Researcher: The nanobody covers a patch of the PTS system glucose-specific transporter subunit IIA from Eubacteriales, where hydrophobic side chains lie among charged ones. Both chains are numbered sequentially, without an antibody numbering scheme.

The target is: MGLFDIFKKSKQEESAKGIVSPTNGELLDISKVPDEVFSTKMMGDGFAIKSTDGVIVSPVDGKIGVVFETKHAIIIESKEGKEILLHLGIDTVNLKGEGFEVFVNVGDEVKAGDKLVKMDLPFIEANAKSSISPVIFTNLESNESIKVTEGPVNAGEAGKVEIVK

The starting nanobody is: QVQLVESGGGLVQAGGSLRLSCAASGSIARIPVMGWYRQAPGKQREVVATSADDGETYYADSVKGRFTISRDNDKNTVDLQMNNLKPEDTADYYCRAFVYNEDSPLLLYWGQGTQVTVSS

The predicted pose of the binder on its target:
């Protein structure tokens, strides 16, 4: 029972929350979203992603609650009762659905890591403010917050995002 | 500035019905989503039903077949018809909307809530 066993145990306890990284790319603190409504947590606490391939997967097990008509945002109702807004890029409502390919419908059951949407990153970066995408928990209790470990991730990777009290 | 006002809550016997209504007013360009949420004592706030402006609806499993959400885009109202009510439906019910104003990004608004009590 060495120091490496202690580190492994600590990391296993962090990953028990079941939230996975929703893209290949980078996880960012919510304060780095280039929109004050999101970065100051007016929509709720969360984190952000900067995707490298535009593939967005579900961060949780749950059901698709909303697919916005303009396809720039999706709401997931988690199995554990959390509501998650995936807001794809910034000022992307004005693209009116262009640059997004959605693979899910309202009411679909999803598992963590299931593919939800493909963002056309070159198009979005050319025609909207940013491809940085806030991931917002809209129904957290007042004593809850989001902890994110910033940095490079693979889609479906656990242990980087947790709800803390 | 946007305001959501709920009405229609009250006390009802198990097996009974209630209709909740929510009206949105203020500086509104578009409301892509309106819905109903509830919070029972000691529990977290949970989704009941949502209605998108394209007519798509979502229901929590616990209310499917008993509750019906309907939306009037001209009046900016969303109603929840609650049939076959159970004591487990006792909660504060909140209207929630996502709203665009002409010059602002998506914003989230909650109503003040309306109490539903279902007695056995």

How do they meet?

Modeller: CDR1 and CDR3 cover target V37, M43, V66, F68 and I75, while CDR2 and the framework reach target K63, E77 and E83. All structures and binding effects here come from computation, not measurement. Each candidate is compared with the parent sequence, the best design so far.

Researcher: What does F98L in CDR3 do?

Modeller: Predicted affinity falls sharply. The phenylalanine lies against target M43, F68 and I75, whereas leucine reaches only F68. In this parent, the smaller side chain probably leaves that hydrophobic patch underfilled.

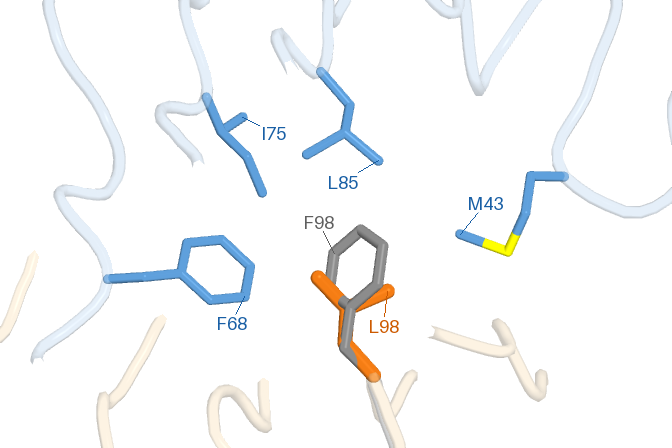
Binder F98L beside target M43, F68, I75 and L85, with the old side chain gray, the new one orange and target residues blue. In every panel, a dashed line is a polar contact in that particular model; some don't hold up in repeat predictions, and the text doesn't count them.

Researcher: And Y100V, along the same loop?

Modeller: Predicted binding is reduced. Tyrosine hydrogen-bonds to target H72 and rests on V93, but valine makes no lasting contact, and binder P105 also leaves target V37. Valine seemingly lacks the reach and polar tip this site suits.

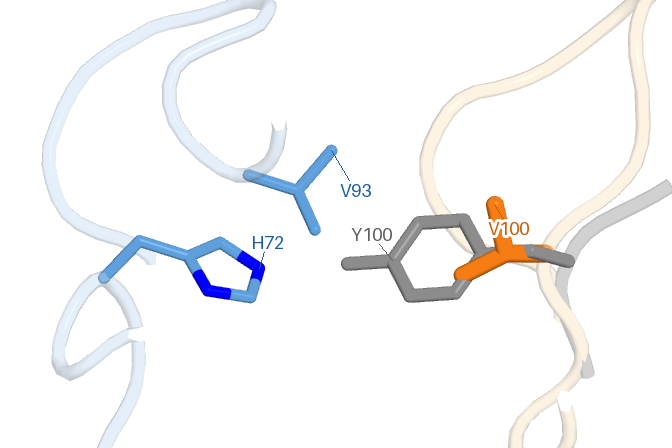
Binder Y100V with target H72 and V93.

Researcher: How about R96L with L106A, both in CDR3?

Modeller: The candidate is far less likely to bind, by the model, and has no reliable pose. Leucine cannot form arginine's salt bridge to target E83, and alanine offers little to replace L106 against target M43 and F68. Either loss could be responsible.

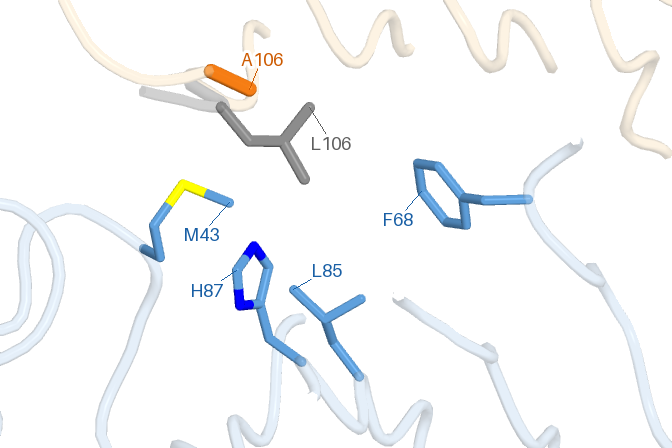
Binder L106A, laid onto the parent's pose, with target M43, F68, L85 and H87.

Researcher: What happens with P32L in CDR1?

Modeller: Predicted affinity decreases greatly. Leucine touches target F68 just as proline does, but contacts shift elsewhere: binder L106 gains target L85 and H87, while binder L108 loses target T138 and binder Q44 loses target E80 and G81. Proline's rigid ring may help set the loop's shape.

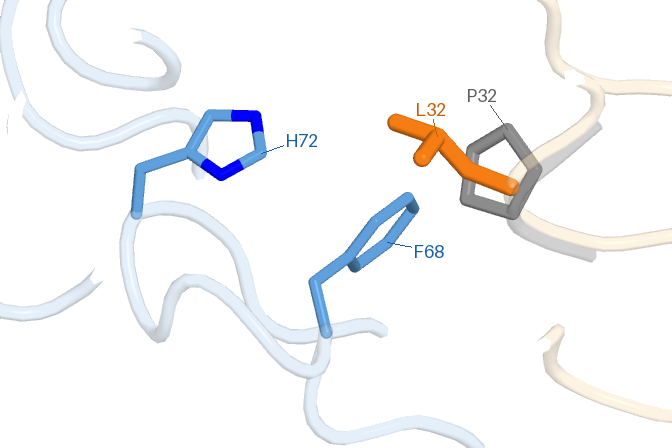
Binder P32L with target F68 and H72.

Researcher: Suppose F98L comes with L106M?

Modeller: That scores far below the parent sequence, with no dependable placement. Both original residues cover target M43 and F68. F98L alone already does poorly in this parent, so methionine evidently fails to compensate, though its own effect is unclear.

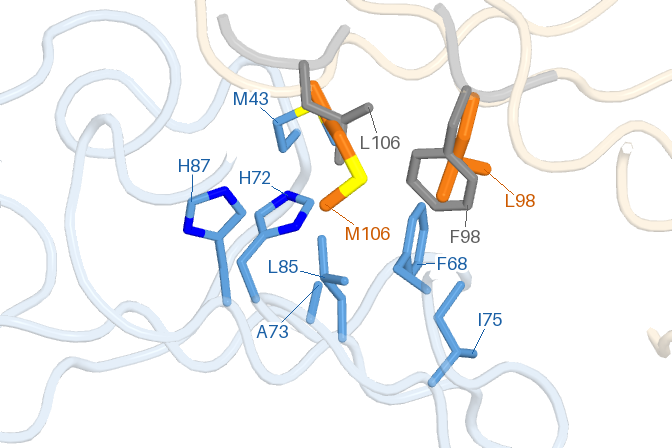
Binder L106M and F98L with target M43, F68, I75 and L85.

Researcher: What about D54S in CDR2 with L106Y?

Modeller: Predicted binding is greatly reduced, and the pose is uncertain. D54 only grazes target E69, whereas L106 sits on target M43 and F68. A bulkier, more polar tyrosine might fit badly there, but the mutations are not separated.

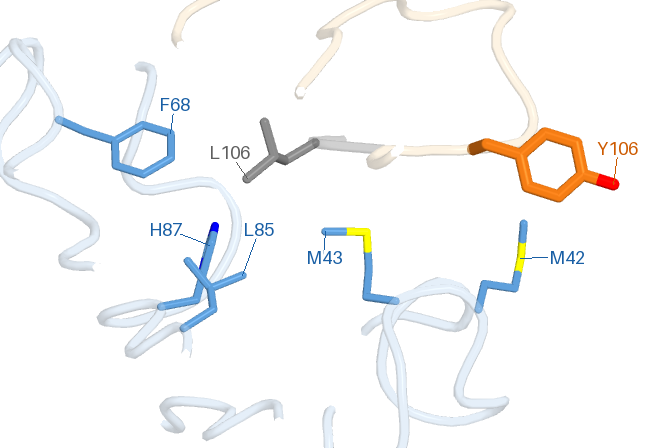
Binder L106Y, laid onto the parent's pose, with target M43, F68, L85 and H87.

Researcher: And F98T?

Modeller: Predicted affinity falls steeply, and no convincing complex emerges. Threonine is short and polar, probably a poor match for target M43, F68 and I75, which the phenylalanine covers.

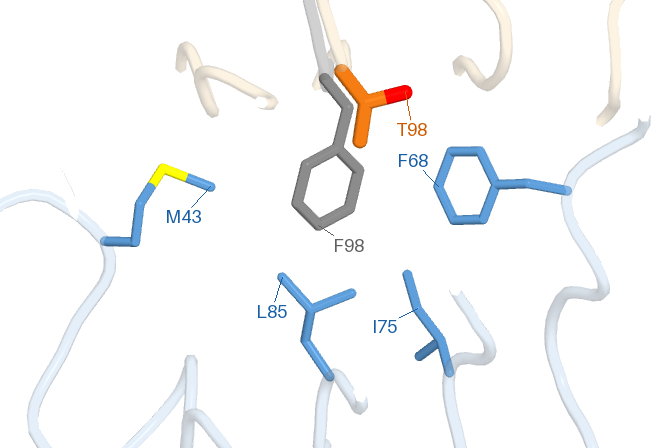
Binder F98T with target M43, F68, I75 and L85.

Researcher: What does T50Y do in CDR2?

Modeller: Predicted binding is essentially unchanged, so the parent sequence stays. Threonine only brushes target G65 and V66, while tyrosine packs against V66 and hydrogen-bonds to E77 and E83. However, binder Q44 and R45 lose hydrogen bonds to target E80 and N139, respectively, which may cancel the gain.

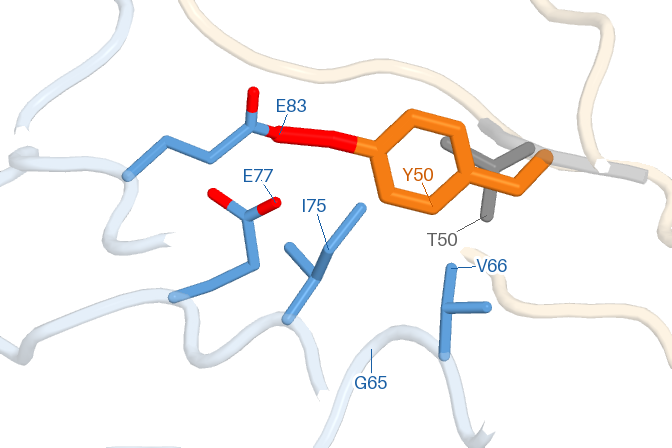
Binder T50Y with target G65, V66, E77 and E83.

Researcher: How does F98V fare with L108V, also in CDR3?

Modeller: By the model, it is much less likely to bind, and its position is unresolved. Both mutations shorten side chains that meet target M43, with F98 also covering target F68 and I75, and L108 target T138. Together the valines probably leave too much empty space.

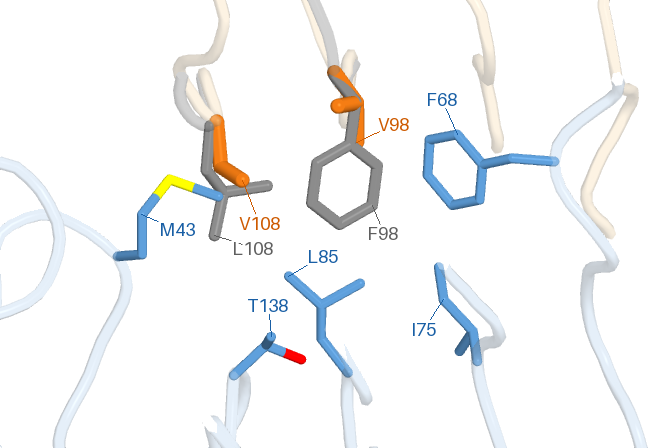
Binder F98V and L108V, laid onto the parent's pose, with target M43, F68, I75 and T138.

Researcher: And D54N by itself?

Modeller: Predicted affinity increases, and this becomes the parent sequence. Either residue only skims target E69, so no new contact explains it. The likely reason is that asparagine removes a negative charge near the glutamate while keeping a similar size and polar character.

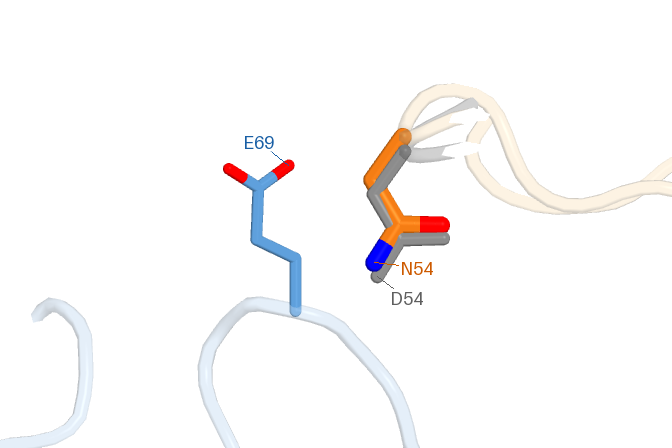
Binder D54N with target E69.

Researcher: What does P32L do in this parent?

Modeller: It scores below the parent sequence. Leucine keeps the contact with target F68, but binder Y100 trades its hydrogen bond to target H72 for one to N94, and binder L108 again loses target T138. That fits a role for proline in positioning the loops.

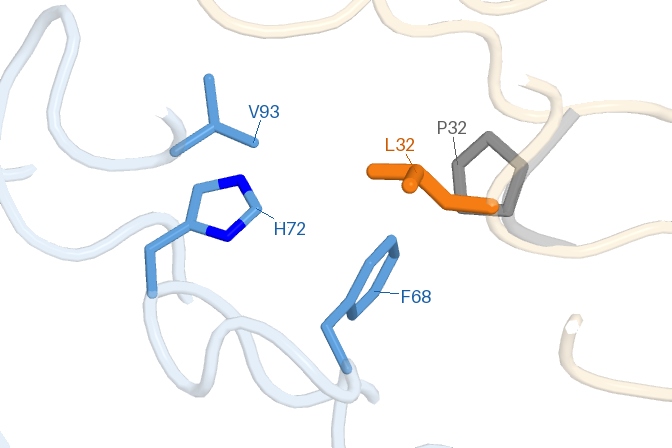
Binder P32L with target F68, H72 and V93.

Researcher: What about D53R in CDR2 with F98V?

Modeller: Predicted affinity decreases sharply, leaving no trustworthy pose. Arginine would remove the like-charge pairing of D53 with target E69, but valine shrinks the side chain on the hydrophobic patch. The other position 98 results make valine the suspect, though neither mutation is isolated.

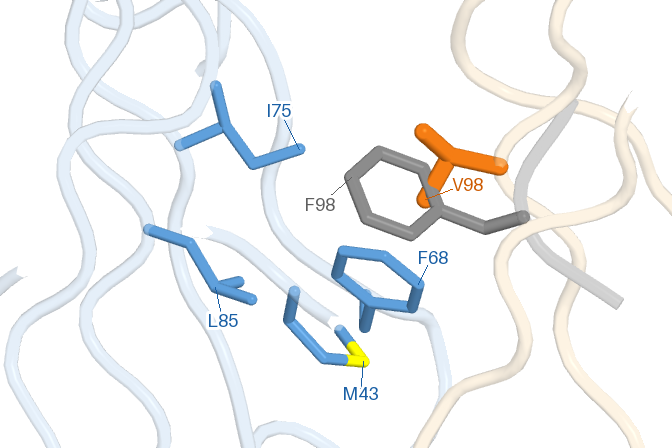
Binder F98V with target M43, F68, I75 and L85.

Researcher: And T57F in CDR2 with L107R in CDR3?

Modeller: Predicted binding is about the same, and neither is kept. Position 57 hardly meets target V106 with either side chain. Arginine lies against target V37 as leucine does, presumably using the hydrocarbon part of its chain.

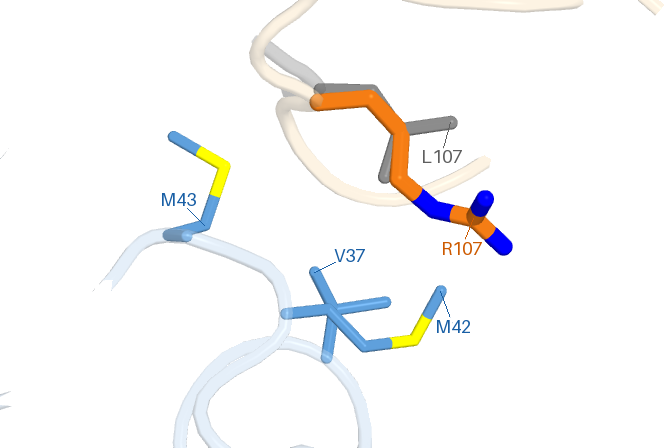
Binder L107R with target V37, M42 and M43.

Researcher: What does L107I give?

Modeller: It scores level with the parent sequence, which stays. Isoleucine gives up target V37 and only grazes M43, suggesting that this position contributes little.

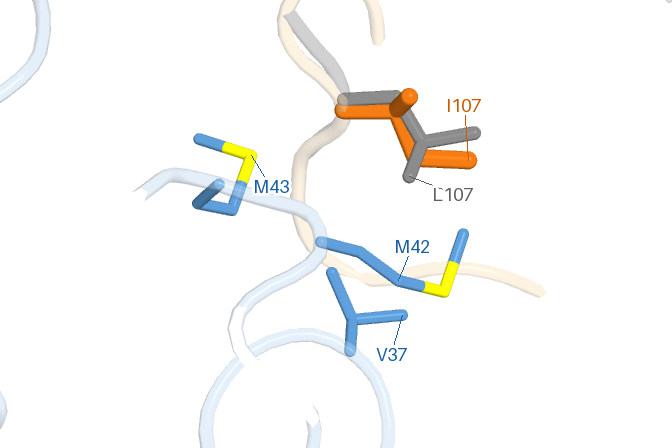
Binder L107I with target V37, M42 and M43.

Researcher: How about Y58S in CDR2 with Y100Q?

Modeller: Predicted binding is drastically reduced, with no settled pose. Y58 spreads across target K63, I64, G65, E77, V106 and G107, a surface serine could hardly cover. Glutamine can hydrogen-bond but lacks the ring Y100 brings to target H72 and V93. Both losses may matter.

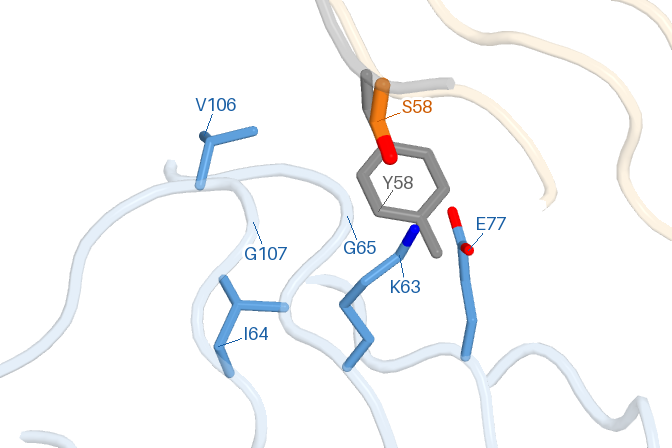
Binder Y58S with target K63, I64, G65, E77, V106 and G107.

Researcher: And N54L?

Modeller: The candidate is far less likely to bind, by the model, and cannot be placed reliably. Asparagine's faint contact with target E69 does not explain so large an effect. Leucine is also neutral, so charge removal is evidently not enough, and polarity or loop shape may count.

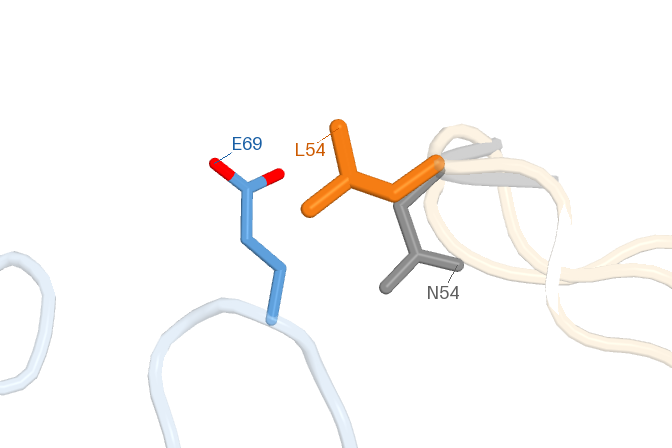
Binder N54L with target E69.

Researcher: What happens with I28F in CDR1 and P105K in CDR3?

Modeller: Predicted affinity rises, and both enter the parent sequence. Position 28 makes no stable target contact before or after. Lysine keeps proline's contact with target V37 and adds salt bridges to target D35 and D91, although binder F98 and L106 slip off target F68. The charge pairing is a plausible cause, but an indirect effect of I28F cannot be excluded.

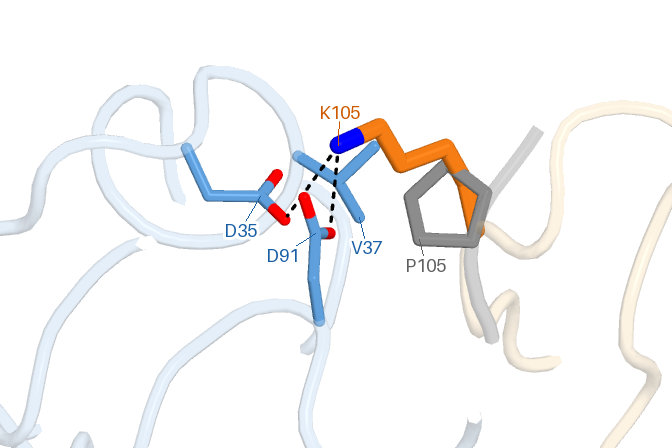
Binder P105K with target D35, V37 and D91.

Researcher: And F98L with L108M?

Modeller: Predicted binding is improved, and both are carried forward. Methionine keeps leucine's contacts with target M43 and T138, and binder Y100 gains a hydrogen bond to target H87. Where F98 packs against target M43 and I75, L98 only brushes them and F68. F98L does badly earlier, so its effect seems to depend on context. Perhaps the flexible methionine or the altered parent lets CDR3 settle differently, but neither mutation can take the credit alone.

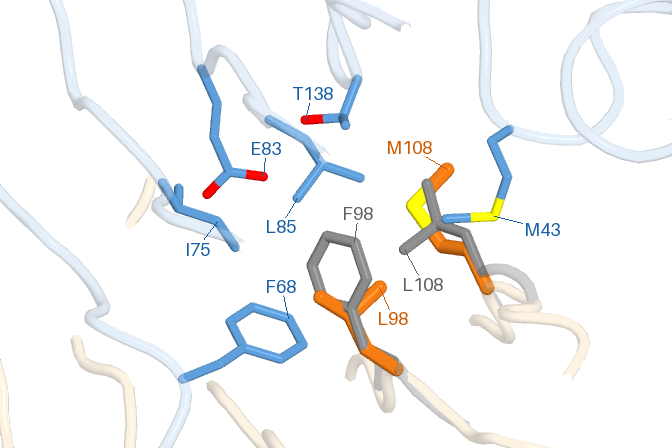
Binder F98L and L108M with target M43, F68, I75 and T138.

Researcher: Which design is best overall?

Modeller: That candidate, carrying I28F, D54N, F98L, P105K and L108M. Its predicted affinity is far above the start's, and its interface is modelled with confidence. In the final complex, binder K105 keeps its salt bridge to target D35 but not D91, and lies near the like-charged target K129.

Its sequence is: QVQLVESGGGLVQAGGSLRLSCAASGSFARIPVMGWYRQAPGKQREVVATSADNGETYYADSVKGRFTISRDNDKNTVDLQMNNLKPEDTADYYCRALVYNEDSKLLMYWGQGTQVTVSS

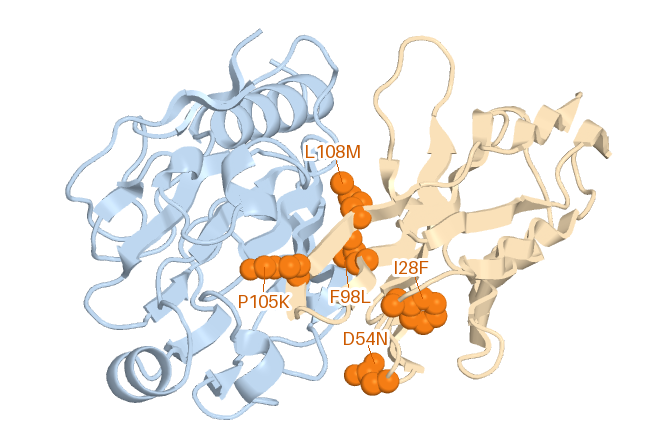
The whole final complex, with the target pale blue, the binder pale orange and side chains that differ from the start as orange spheres.

Researcher: So what does this target want from a binder?

Modeller: The predictions favor hydrophobic cover around target M43 and F68, from binder P32, V33, L106 and leucine or methionine at 108. Position 98 suits phenylalanine, with leucine favored only alongside M108 in the later parent. Binder Y100 supplies a ring and hydrogen bonds at target H72 and H87, and binder Y58 covers the surface around target G65, though its importance is not isolated.

The target's acidic residues appear to suit positive or neutral polar partners: binder R30 and N54 by E69, binder R96 by E83, and binder K105 by D35. Positions 50, 57 and 107 tolerate the changes tried. The predictions argue against leucine at 32 or 54, valine at 100, and short side chains such as threonine or valine at 98.